# A nanobody against a RidA family protein

Target, a RidA family protein from Rhodospirillales: MKMINHQPATVHKPFSAYALATEVQDATRWLHISGQVGADSDGNPVEGIEGQLEAIFFKLGEILKEAGMDRTNLVKITIFLTRAEDAGVMRKVRDRFMAGHLCASSLLIVAGLSSPNWLAEVEAVAAA

Starting nanobody (VHH): QVQLVESGGGLVRTGGSLRLSCAASGSDLEDLIFKWYRQAPGLQREWIATIFITGHTDYASSVEGRFTGSRENEETVYLYLNNLEPEDTAVYYCEVVYFSTGVSYWGQGTQVTVSS

A model of the two together, with the target as the first chain:
């Protein structure tokens, strides 16, 4: 499998640590990861946006590991926040998790998630 | 590379309390998630708590309400064991996991023995 990030000279660089496009060639496995919310092992909300994001990315890592993958297999993530002011904290936690790995990304500020207790949700696609 | 040392185990009576500690040393001690496990004789190792970078702690239902985890700093966590029962007798292990890579390291374990 090959993973190629593209940066056209005629398009501005990303505003943070992501890729404008991630191309996958010759993948034999694809993993679609359902949106993860900031819940503990009992399904209770973790307190605060940073804790919720840590729990989210921790769960993404555990799901990837179960499939024999890691963060470097991530092709695209989509991040939903309920408050625009949390984007900075999101970038901090995401970048800590990704540790230099860049993939395609969308960040959306949404009116709400499945419960008002959830401040964030992240879905992902990985390939190997 | 990370090395872990657990301490604080010992012999206590039913209803007693102990404080376990896990201290990490080595290089790159940022972004560590600490996990506590225990293994009673003849049983499989059981996850009991996870202490996240933010200090948030997640517990197994078997110990919730009796055990409390806390994070002193990036390198050291505690597990407070309260209202101990003979069924809590086990070797208690610390595992540290890098948030980004999932690479982990294990301590040697510390023995907790609860007498009736």
């Amino acid at each position: 499998m090959k993973m190629i990030n593209h940066q056209p000279a005629t398009v501005h660089k990303p505003f943070s640590a992501y890729a404008l496009a991630t191309e996958v060639q010759d993948a034999t496995r694809w993993l679609h990861i359902s949106g993860q919310v900031g819940a503990d092992s009992d399904g209770n909300p973790v307190e605060g946006i940073e804790g919720q994001l840590e729990a989210i990315f921790f769960k993404l890592g555990e799901i990837l590991k179960e499939a024999g993958m890691d963060r470097t297999n991530l092709v695209k993530i989509t991040i939903f926040l309920t408050r625009a002011e949390d984007a900075g904290v999101m970038r901090k936690v995401r970048d800590r998790f990704m540790a230099g790995h860049l993939c395609a990304s969308s960040l959306l500020i949404v009116a709400g998630l499945s419960s008002p207790n959830w401040l964030a949700e992240v879905e992902a696609v990985a390939a190997a | 590379q990370v090395q872990l040392v657990e301490s604080g185990g010992g012999l206590v009576r039913t209803g007693g309390s102990l404080r376990l500690s896990c201290a990490a040393s080595g290089s790159d001690l940022e972004d560590l998630i600490f996990k506590w496990y225990r293994q009673a004789p003849g049983l499989q190792r059981e996850w009991i708590a996870t202490i996240f970078i933010t200090g948030h702690t997640d517990y197994a239902s078997s110990v919730e309400g009796r055990f409390t985890g806390s994070r002193e700093n990036e390198e050291t966590v505690y597990l407070y064991l309260n209202n101990l029962e003979p069924e809590d007798t086990a070797v208690y292990y610390c595992e540290v996991v890098y948030f980004s890579t999932g690479v982990s390291y294990w301590g040697q374990g510390t023995q907790v023995t609860v007498s009736s």

The site centres on the target's helices, where Phe57, Phe58, Val93 and Phe97 form a hydrophobic patch bordered by Glu54 and Arg96. Binder Phe99, in CDR3, rests against all of these. In CDR1, binder Asp31 forms a salt bridge with target Arg96, while CDR2 hydrogen-bonds to target Glu54 and reaches the loop carrying Ser41.

Numbering is sequential along each chain and follows no antibody scheme. None of these nanobodies has been made or assayed, so every structure and outcome is a prediction.

## The hydrophobic patch and its surroundings

Q: Binder Gly102, in CDR3, only grazes target Lys65. What does p.Gly102Arg do?

A: Predicted binding is greatly reduced, and the starting design remains the incumbent, the best so far. The candidate has no reliable placement on the target. A long, positive side chain may be unwelcome beside target Lys65 and the nonpolar Phe58.

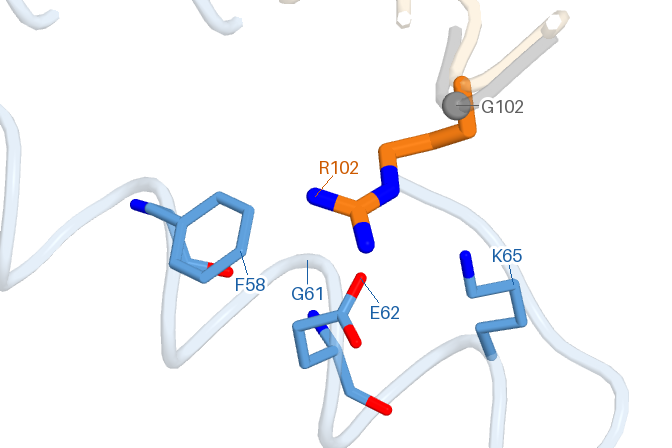
Mutation p.Gly102Arg is overlaid on the earlier pose near target Phe58, Gly61, Glu62 and Lys65, with the old side chain gray, the new one orange and target residues blue. Here and below, any dashes link polar atoms that lie close in one sampled model; the discussion ignores those that don't recur across predictions.

Q: Binder Asp58, in CDR2, lies against target Asp40 and Ser41 and hydrogen-bonds to the serine's backbone and side chain. Its charge is close to those of target Asp40 and Asp42. How does p.Asp58Ala fare?

A: It underperforms badly in silico and is dropped, with no convincing pose. Alanine removes both the like charge and the hydrogen-bonding group, which suggests that the bonds are worth more than the repulsion costs.

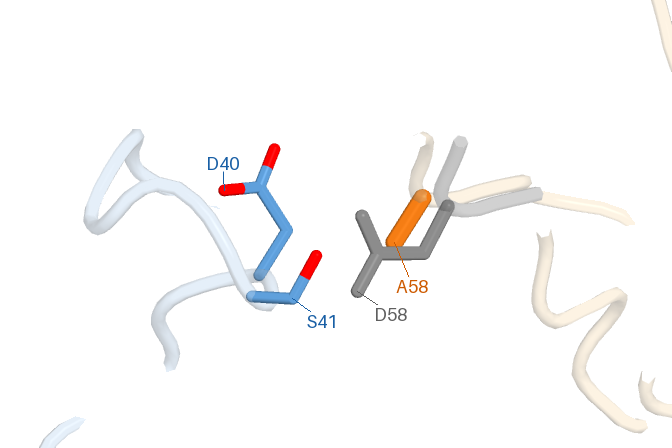
Mutation p.Asp58Ala is shown beside target Asp40 and Ser41.

Q: In CDR1, binder Glu30 has no lasting target contact, and Ile33 leans on target Phe58. What follows from p.Glu30Lys with p.Ile33Val?

A: Predicted binding is improved, and both mutations enter the incumbent. Binder Lys30 stays free, and Val33 still meets target Phe58. Binder Val97 now joins it there, and Gly102 gains a backbone hydrogen bond to target Lys65. The smaller valine may let CDR3 settle closer, though the charge reversal could also suit this acidic site.

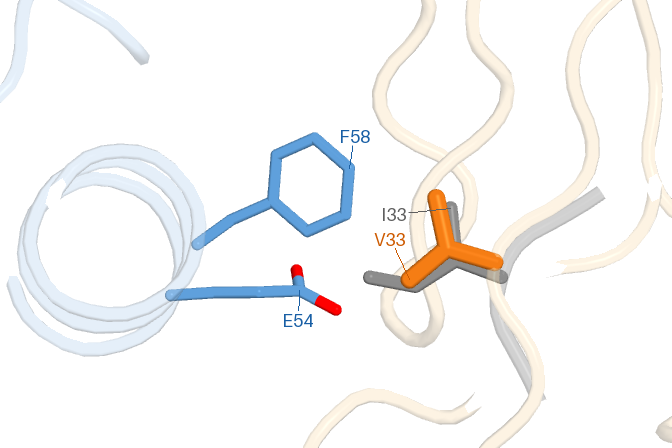
Mutation p.Ile33Val appears with target Glu54 and Phe58.

Q: Binder Thr54 touches target Glu50 and hydrogen-bonds to target Glu54 through backbone and side chain, while binder Phe99 occupies the hydrophobic patch. What about p.Thr54Arg with p.Phe99Tyr?

A: The incumbent outperforms this candidate by far in silico, and no dependable pose emerges. Arginine probably cannot reproduce threonine's short hydrogen bond, and tyrosine may bury a hydroxyl among nonpolar groups. Either could be responsible.

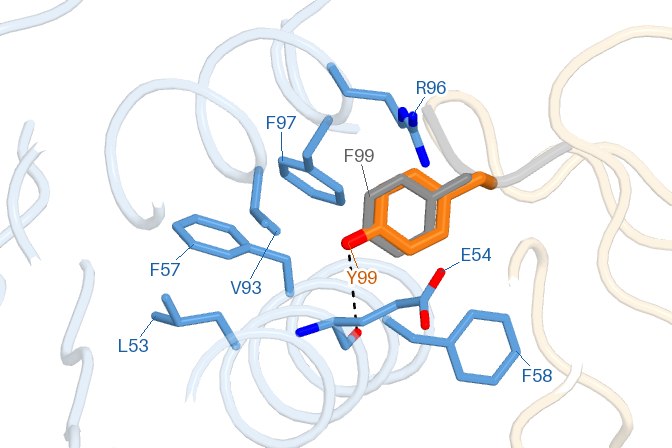
Mutation p.Phe99Tyr is drawn among target residues including Phe57, Phe58, Val93 and Phe97.

## The CDR3 loop

Q: Binder Thr101 brushes target Asp70 and Arg71, and binder Gly102 has its backbone bond to target Lys65. What is the effect of p.Thr101Trp with p.Gly102Phe?

A: The candidate outperforms the incumbent in silico and replaces it. Binder Trp101 lies against target Arg71, and binder Phe102 covers target Phe58, Gly61, Glu62 and Phe97. Tryptophan often pairs well with arginine, and a helical glycine leaves room for a ring, so both may contribute. Bulk alone is thus unlikely to explain the earlier result with binder Arg102.

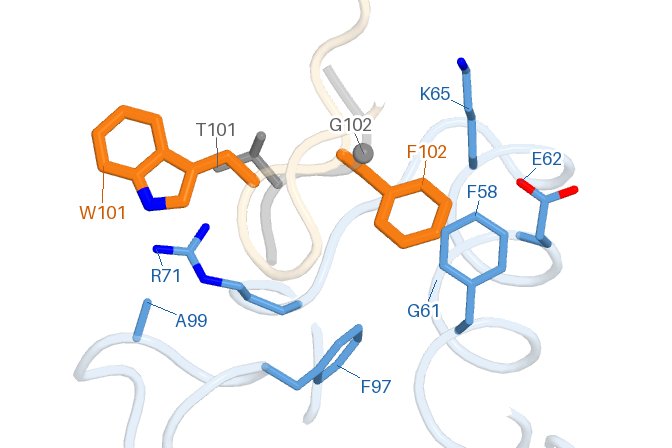
Mutations p.Thr101Trp and p.Gly102Phe are shown with target residues including Phe58, Gly61, Glu62, Arg71 and Phe97.

Q: Binder Ser100 rests against target Phe97. How does p.Ser100Asp compare?

A: Predicted binding is sharply reduced, so serine stays. The candidate cannot be placed with confidence. Although target Arg71 and Arg96 are nearby, a carboxylate pressed against a phenyl ring may shed water without finding a partner.

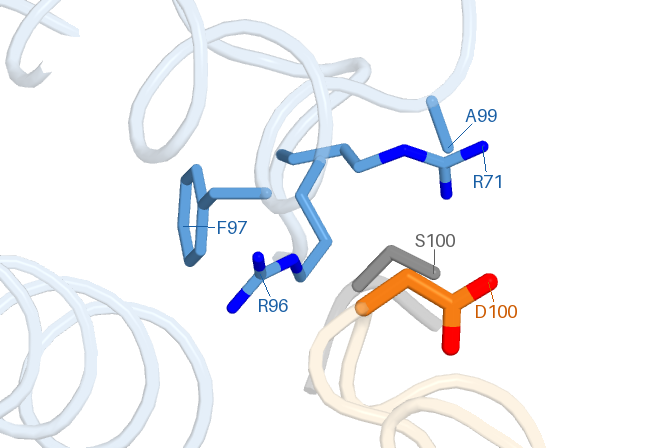
Mutation p.Ser100Asp appears near target Arg71, Arg96, Phe97 and Ala99.

Q: Binder Tyr98 makes no consistent contact with the target. What does p.Tyr98His do?

A: It improves predicted binding and is carried forward. Binder His98 has no steady contact either. However, binder Ser100 trades its packing against target Phe97 for a hydrogen bond to the backbone of target Arg96, and binder Ser104 gains one to target Lys65. The effect seems indirect, perhaps through the shape of the loop.

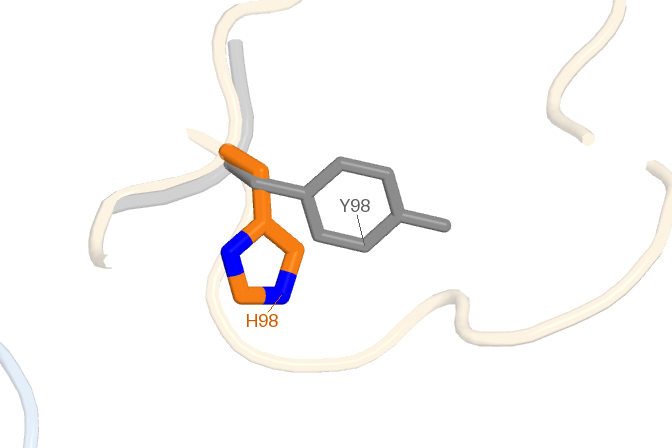
Mutation p.Tyr98His is shown with no target residue close enough to draw.

Q: Binder Val97 touches target Phe58, and binder Phe102 spans target Phe58, Gly61, Glu62 and Phe97. What comes of p.Val97Ala with p.Phe102Ile?

A: This pair underperforms heavily in silico and is set aside, lacking a trustworthy pose. Both replacements are hydrophobic but smaller, so either may leave target Phe58 poorly covered.

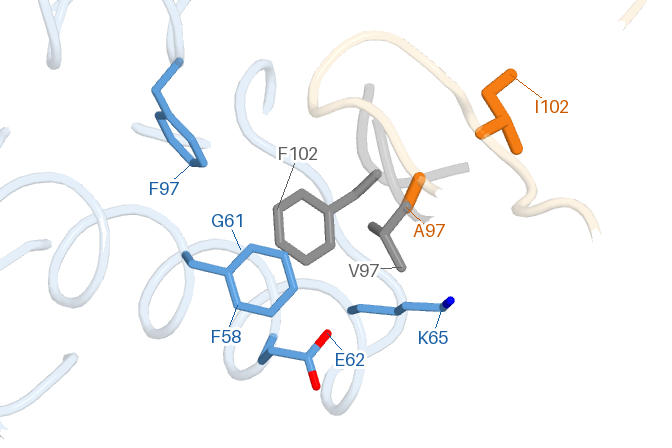
Mutations p.Val97Ala and p.Phe102Ile are overlaid on the earlier pose near target Phe58, Gly61, Glu62, Lys65 and Phe97.

## Around target Phe58 and Arg71

Q: Binder Val33 contacts target Phe58, and binder Trp101 now lies against target Arg71 and Ala99. What happens when p.Val33Ile and p.Trp101Thr restore the starting residues?

A: Predicted binding is reduced, and the incumbent stands. Binder Ile33 still reaches target Phe58, but Thr101 only skims target Asp70 and Arg71. Binder Val97 loses its packing, and binder Ser100 and Ser104 lose their hydrogen bonds, with Ser100 now leaning on target Arg71. This fits the idea that valine makes room for CDR3, although losing tryptophan could matter as much.

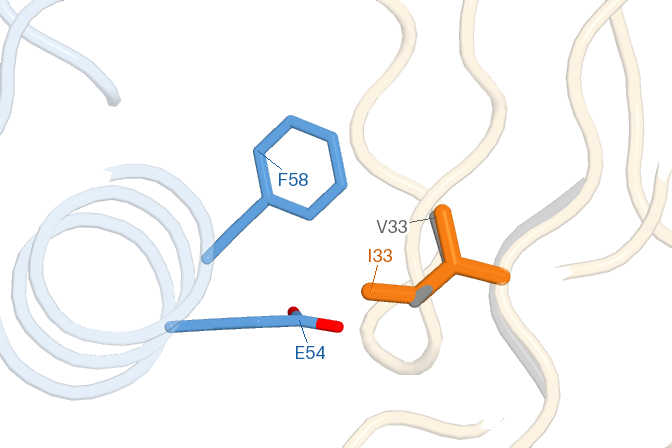
Mutation p.Val33Ile is drawn beside target Glu54 and Phe58.

Q: Binder Phe52, in CDR2, sits against target Glu54 and Phe58, while binder Phe102 covers the surface around target Phe58 and Gly61. How do p.Phe52Pro and p.Phe102Pro fare together?

A: They reduce predicted binding severely, and neither is kept. No credible pose remains. Proline removes each aromatic ring and also restricts the backbone, so lost packing and distorted loops are both plausible causes.

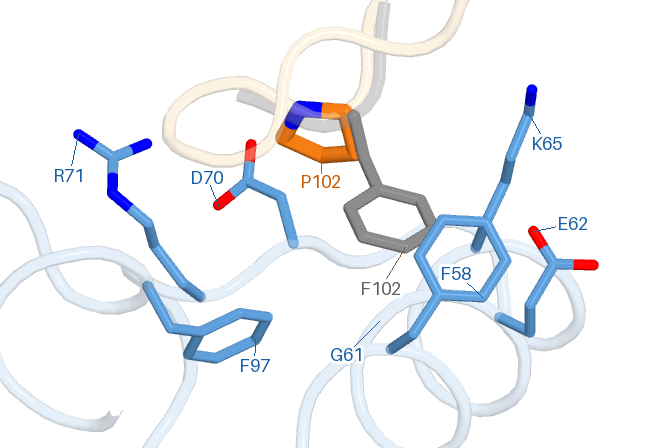
Mutation p.Phe102Pro is overlaid on the earlier pose among target residues including Phe58, Gly61, Glu62 and Phe97.

Q: Binder Phe99 and Phe102 share target Phe58 and Phe97 among their partners. What results from p.Phe99Lys with p.Phe102Ile?

A: In silico, the candidate underperforms by a wide margin and is discarded. Its placement is uncertain. Burying lysine's charge in the hydrophobic patch is probably costly, but binder Ile102 also appeared in an earlier large loss, so lysine cannot take all the blame.

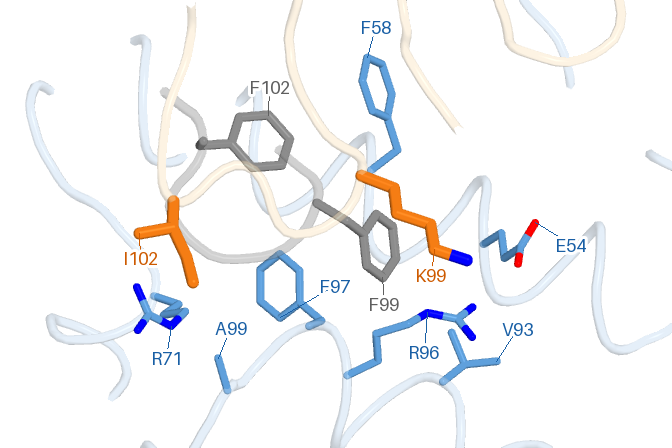
Mutations p.Phe99Lys and p.Phe102Ile appear with target residues including Glu54, Phe58, Val93, Arg96 and Phe97.

## Along CDR2 and CDR3

Q: Binder Tyr59 makes a backbone hydrogen bond to target Ser41, and binder Val97 meets target Phe58. What about p.Tyr59Met with p.Val97Ile?

A: Predicted binding is essentially unchanged, so the incumbent stays. Binder Met59 only brushes target Ser41 and Asp42. Binder Ile97 keeps the contact with target Phe58, which binder Lys35 now touches too. Position 97 appears to accept a slightly larger branched side chain.

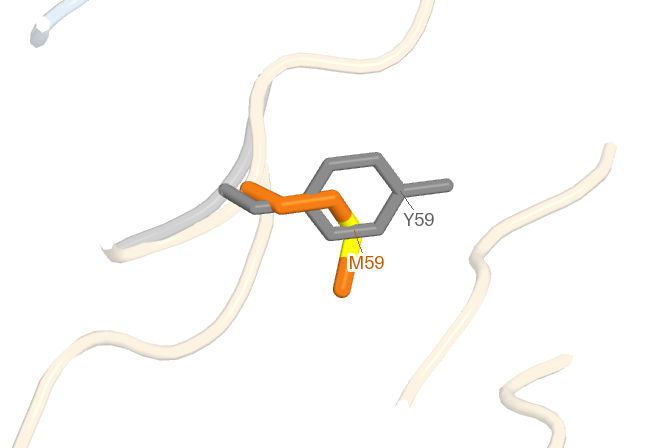
Mutation p.Tyr59Met is shown without target residues, none being near enough to draw.

Q: Binder Tyr59, with its backbone bond to target Ser41, is now changed alone. What does p.Tyr59Glu do?

A: The candidate ties with the incumbent in silico and is not adopted. Binder Glu59 grazes target Ser41 and Asp42, while binder Glu64, in the framework, is no longer close to the like charge of target Asp42. With methionine also tolerated, the tyrosine ring seems dispensable.

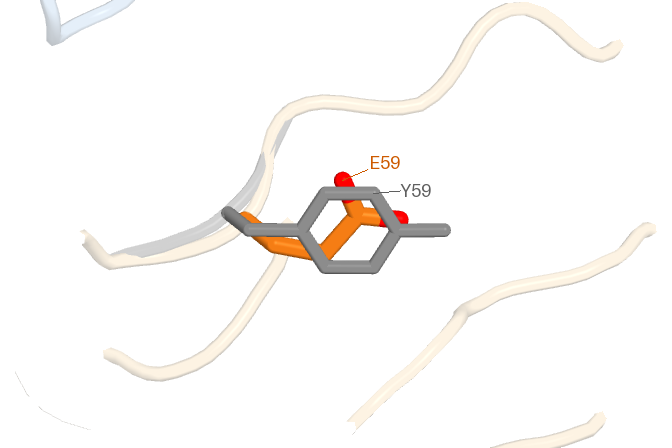
Mutation p.Tyr59Glu appears with no target residue in drawing range.

Q: Binder Val103, in CDR3, has no stable target contact. How does p.Val103Glu compare?

A: It leaves predicted binding about the same, and valine is retained. Binder Glu103 also finds no partner and probably faces solvent. The hydrogen bond from binder Ser104 to target Lys65 disappears, suggesting that it contributes little.

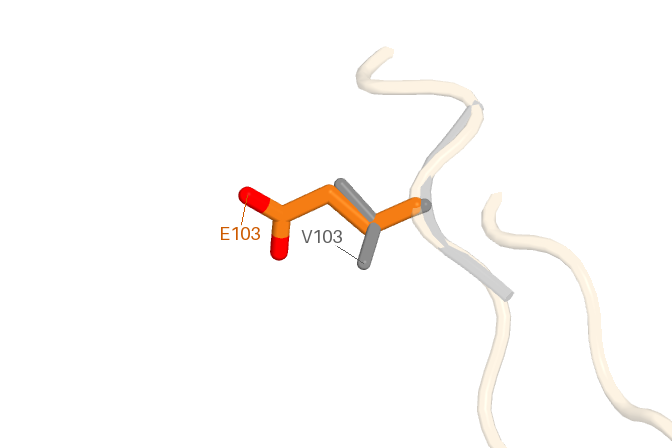
Mutation p.Val103Glu is shown with no target residue near enough to include.

Q: Binder Ile53 rests on target Glu54 and hydrogen-bonds to it through the backbone. Binder Phe102 covers target Phe58, Gly61, Glu62 and Phe97. What follows from p.Ile53Leu with p.Phe102Leu?

A: Predicted binding is greatly reduced, and the incumbent holds. Binder Leu53 keeps the old contacts and adds target Arg96, but binder Leu102 leaves its patch and merely grazes target Arg71. Binder Ser100 and Ser104 lose their hydrogen bonds. The missing ring is the likelier cause, though neither mutation is tried alone.

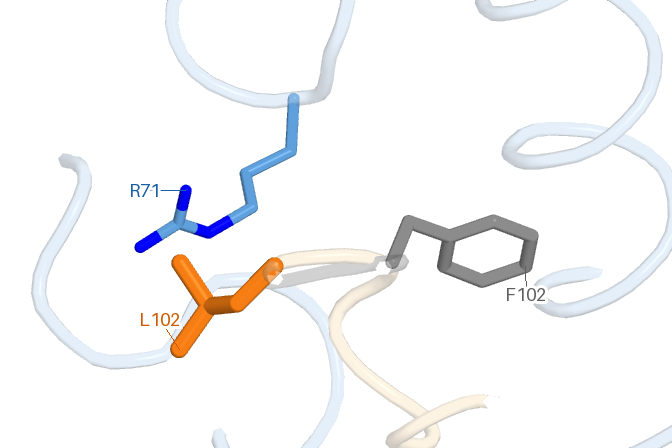
Mutation p.Phe102Leu is shown near target Arg71, with the old binder overlaid on the new pose.

## The whole interface

The best design carries p.Glu30Lys, p.Ile33Val, p.Tyr98His, p.Thr101Trp and p.Gly102Phe. It far outperforms the start in silico, and its interface is predicted with confidence.

Final nanobody: QVQLVESGGGLVRTGGSLRLSCAASGSDLKDLVFKWYRQAPGLQREWIATIFITGHTDYASSVEGRFTGSRENEETVYLYLNNLEPEDTAVYYCEVVHFSWFVSYWGQGTQVTVSS

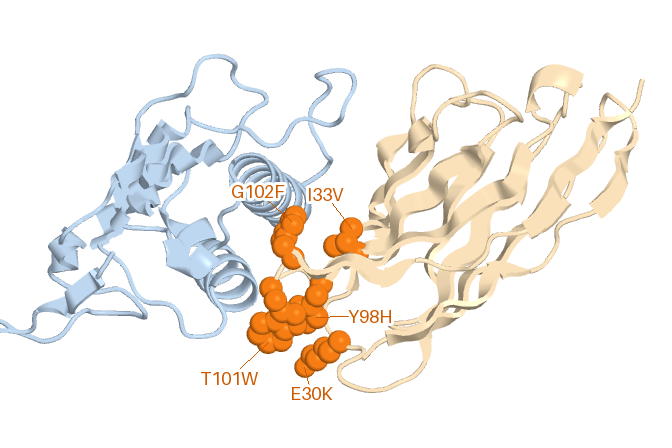
The final complex shows the target in pale blue and the binder in pale orange, with side chains that differ from the start as orange spheres.

The predictions favor a binder that surrounds target Phe58 and Phe97 with nonpolar side chains: phenylalanines at binder positions 52, 99 and 102, supported by valine at 33 and valine or isoleucine at 97. Tryptophan at 101 extends the interface to target Arg71. Most of this evidence comes from paired mutations, so individual contributions remain inferred.

Around that core, they favor short polar side chains: binder Asp58 for target Ser41, binder Thr54 for target Glu54, and binder Ser100 for the backbone of target Arg96. Binder Asp31 keeps its salt bridge but is never varied. Histidine at 98 appears to help indirectly, while positions 59 and 103 tolerate an acid.

The changes to avoid, by these predictions, are alanine at binder position 58, aspartate at 100 and arginine at 102. Added polarity at 99, arginine at 54, and proline or aliphatic replacements for the core rings are also suspect.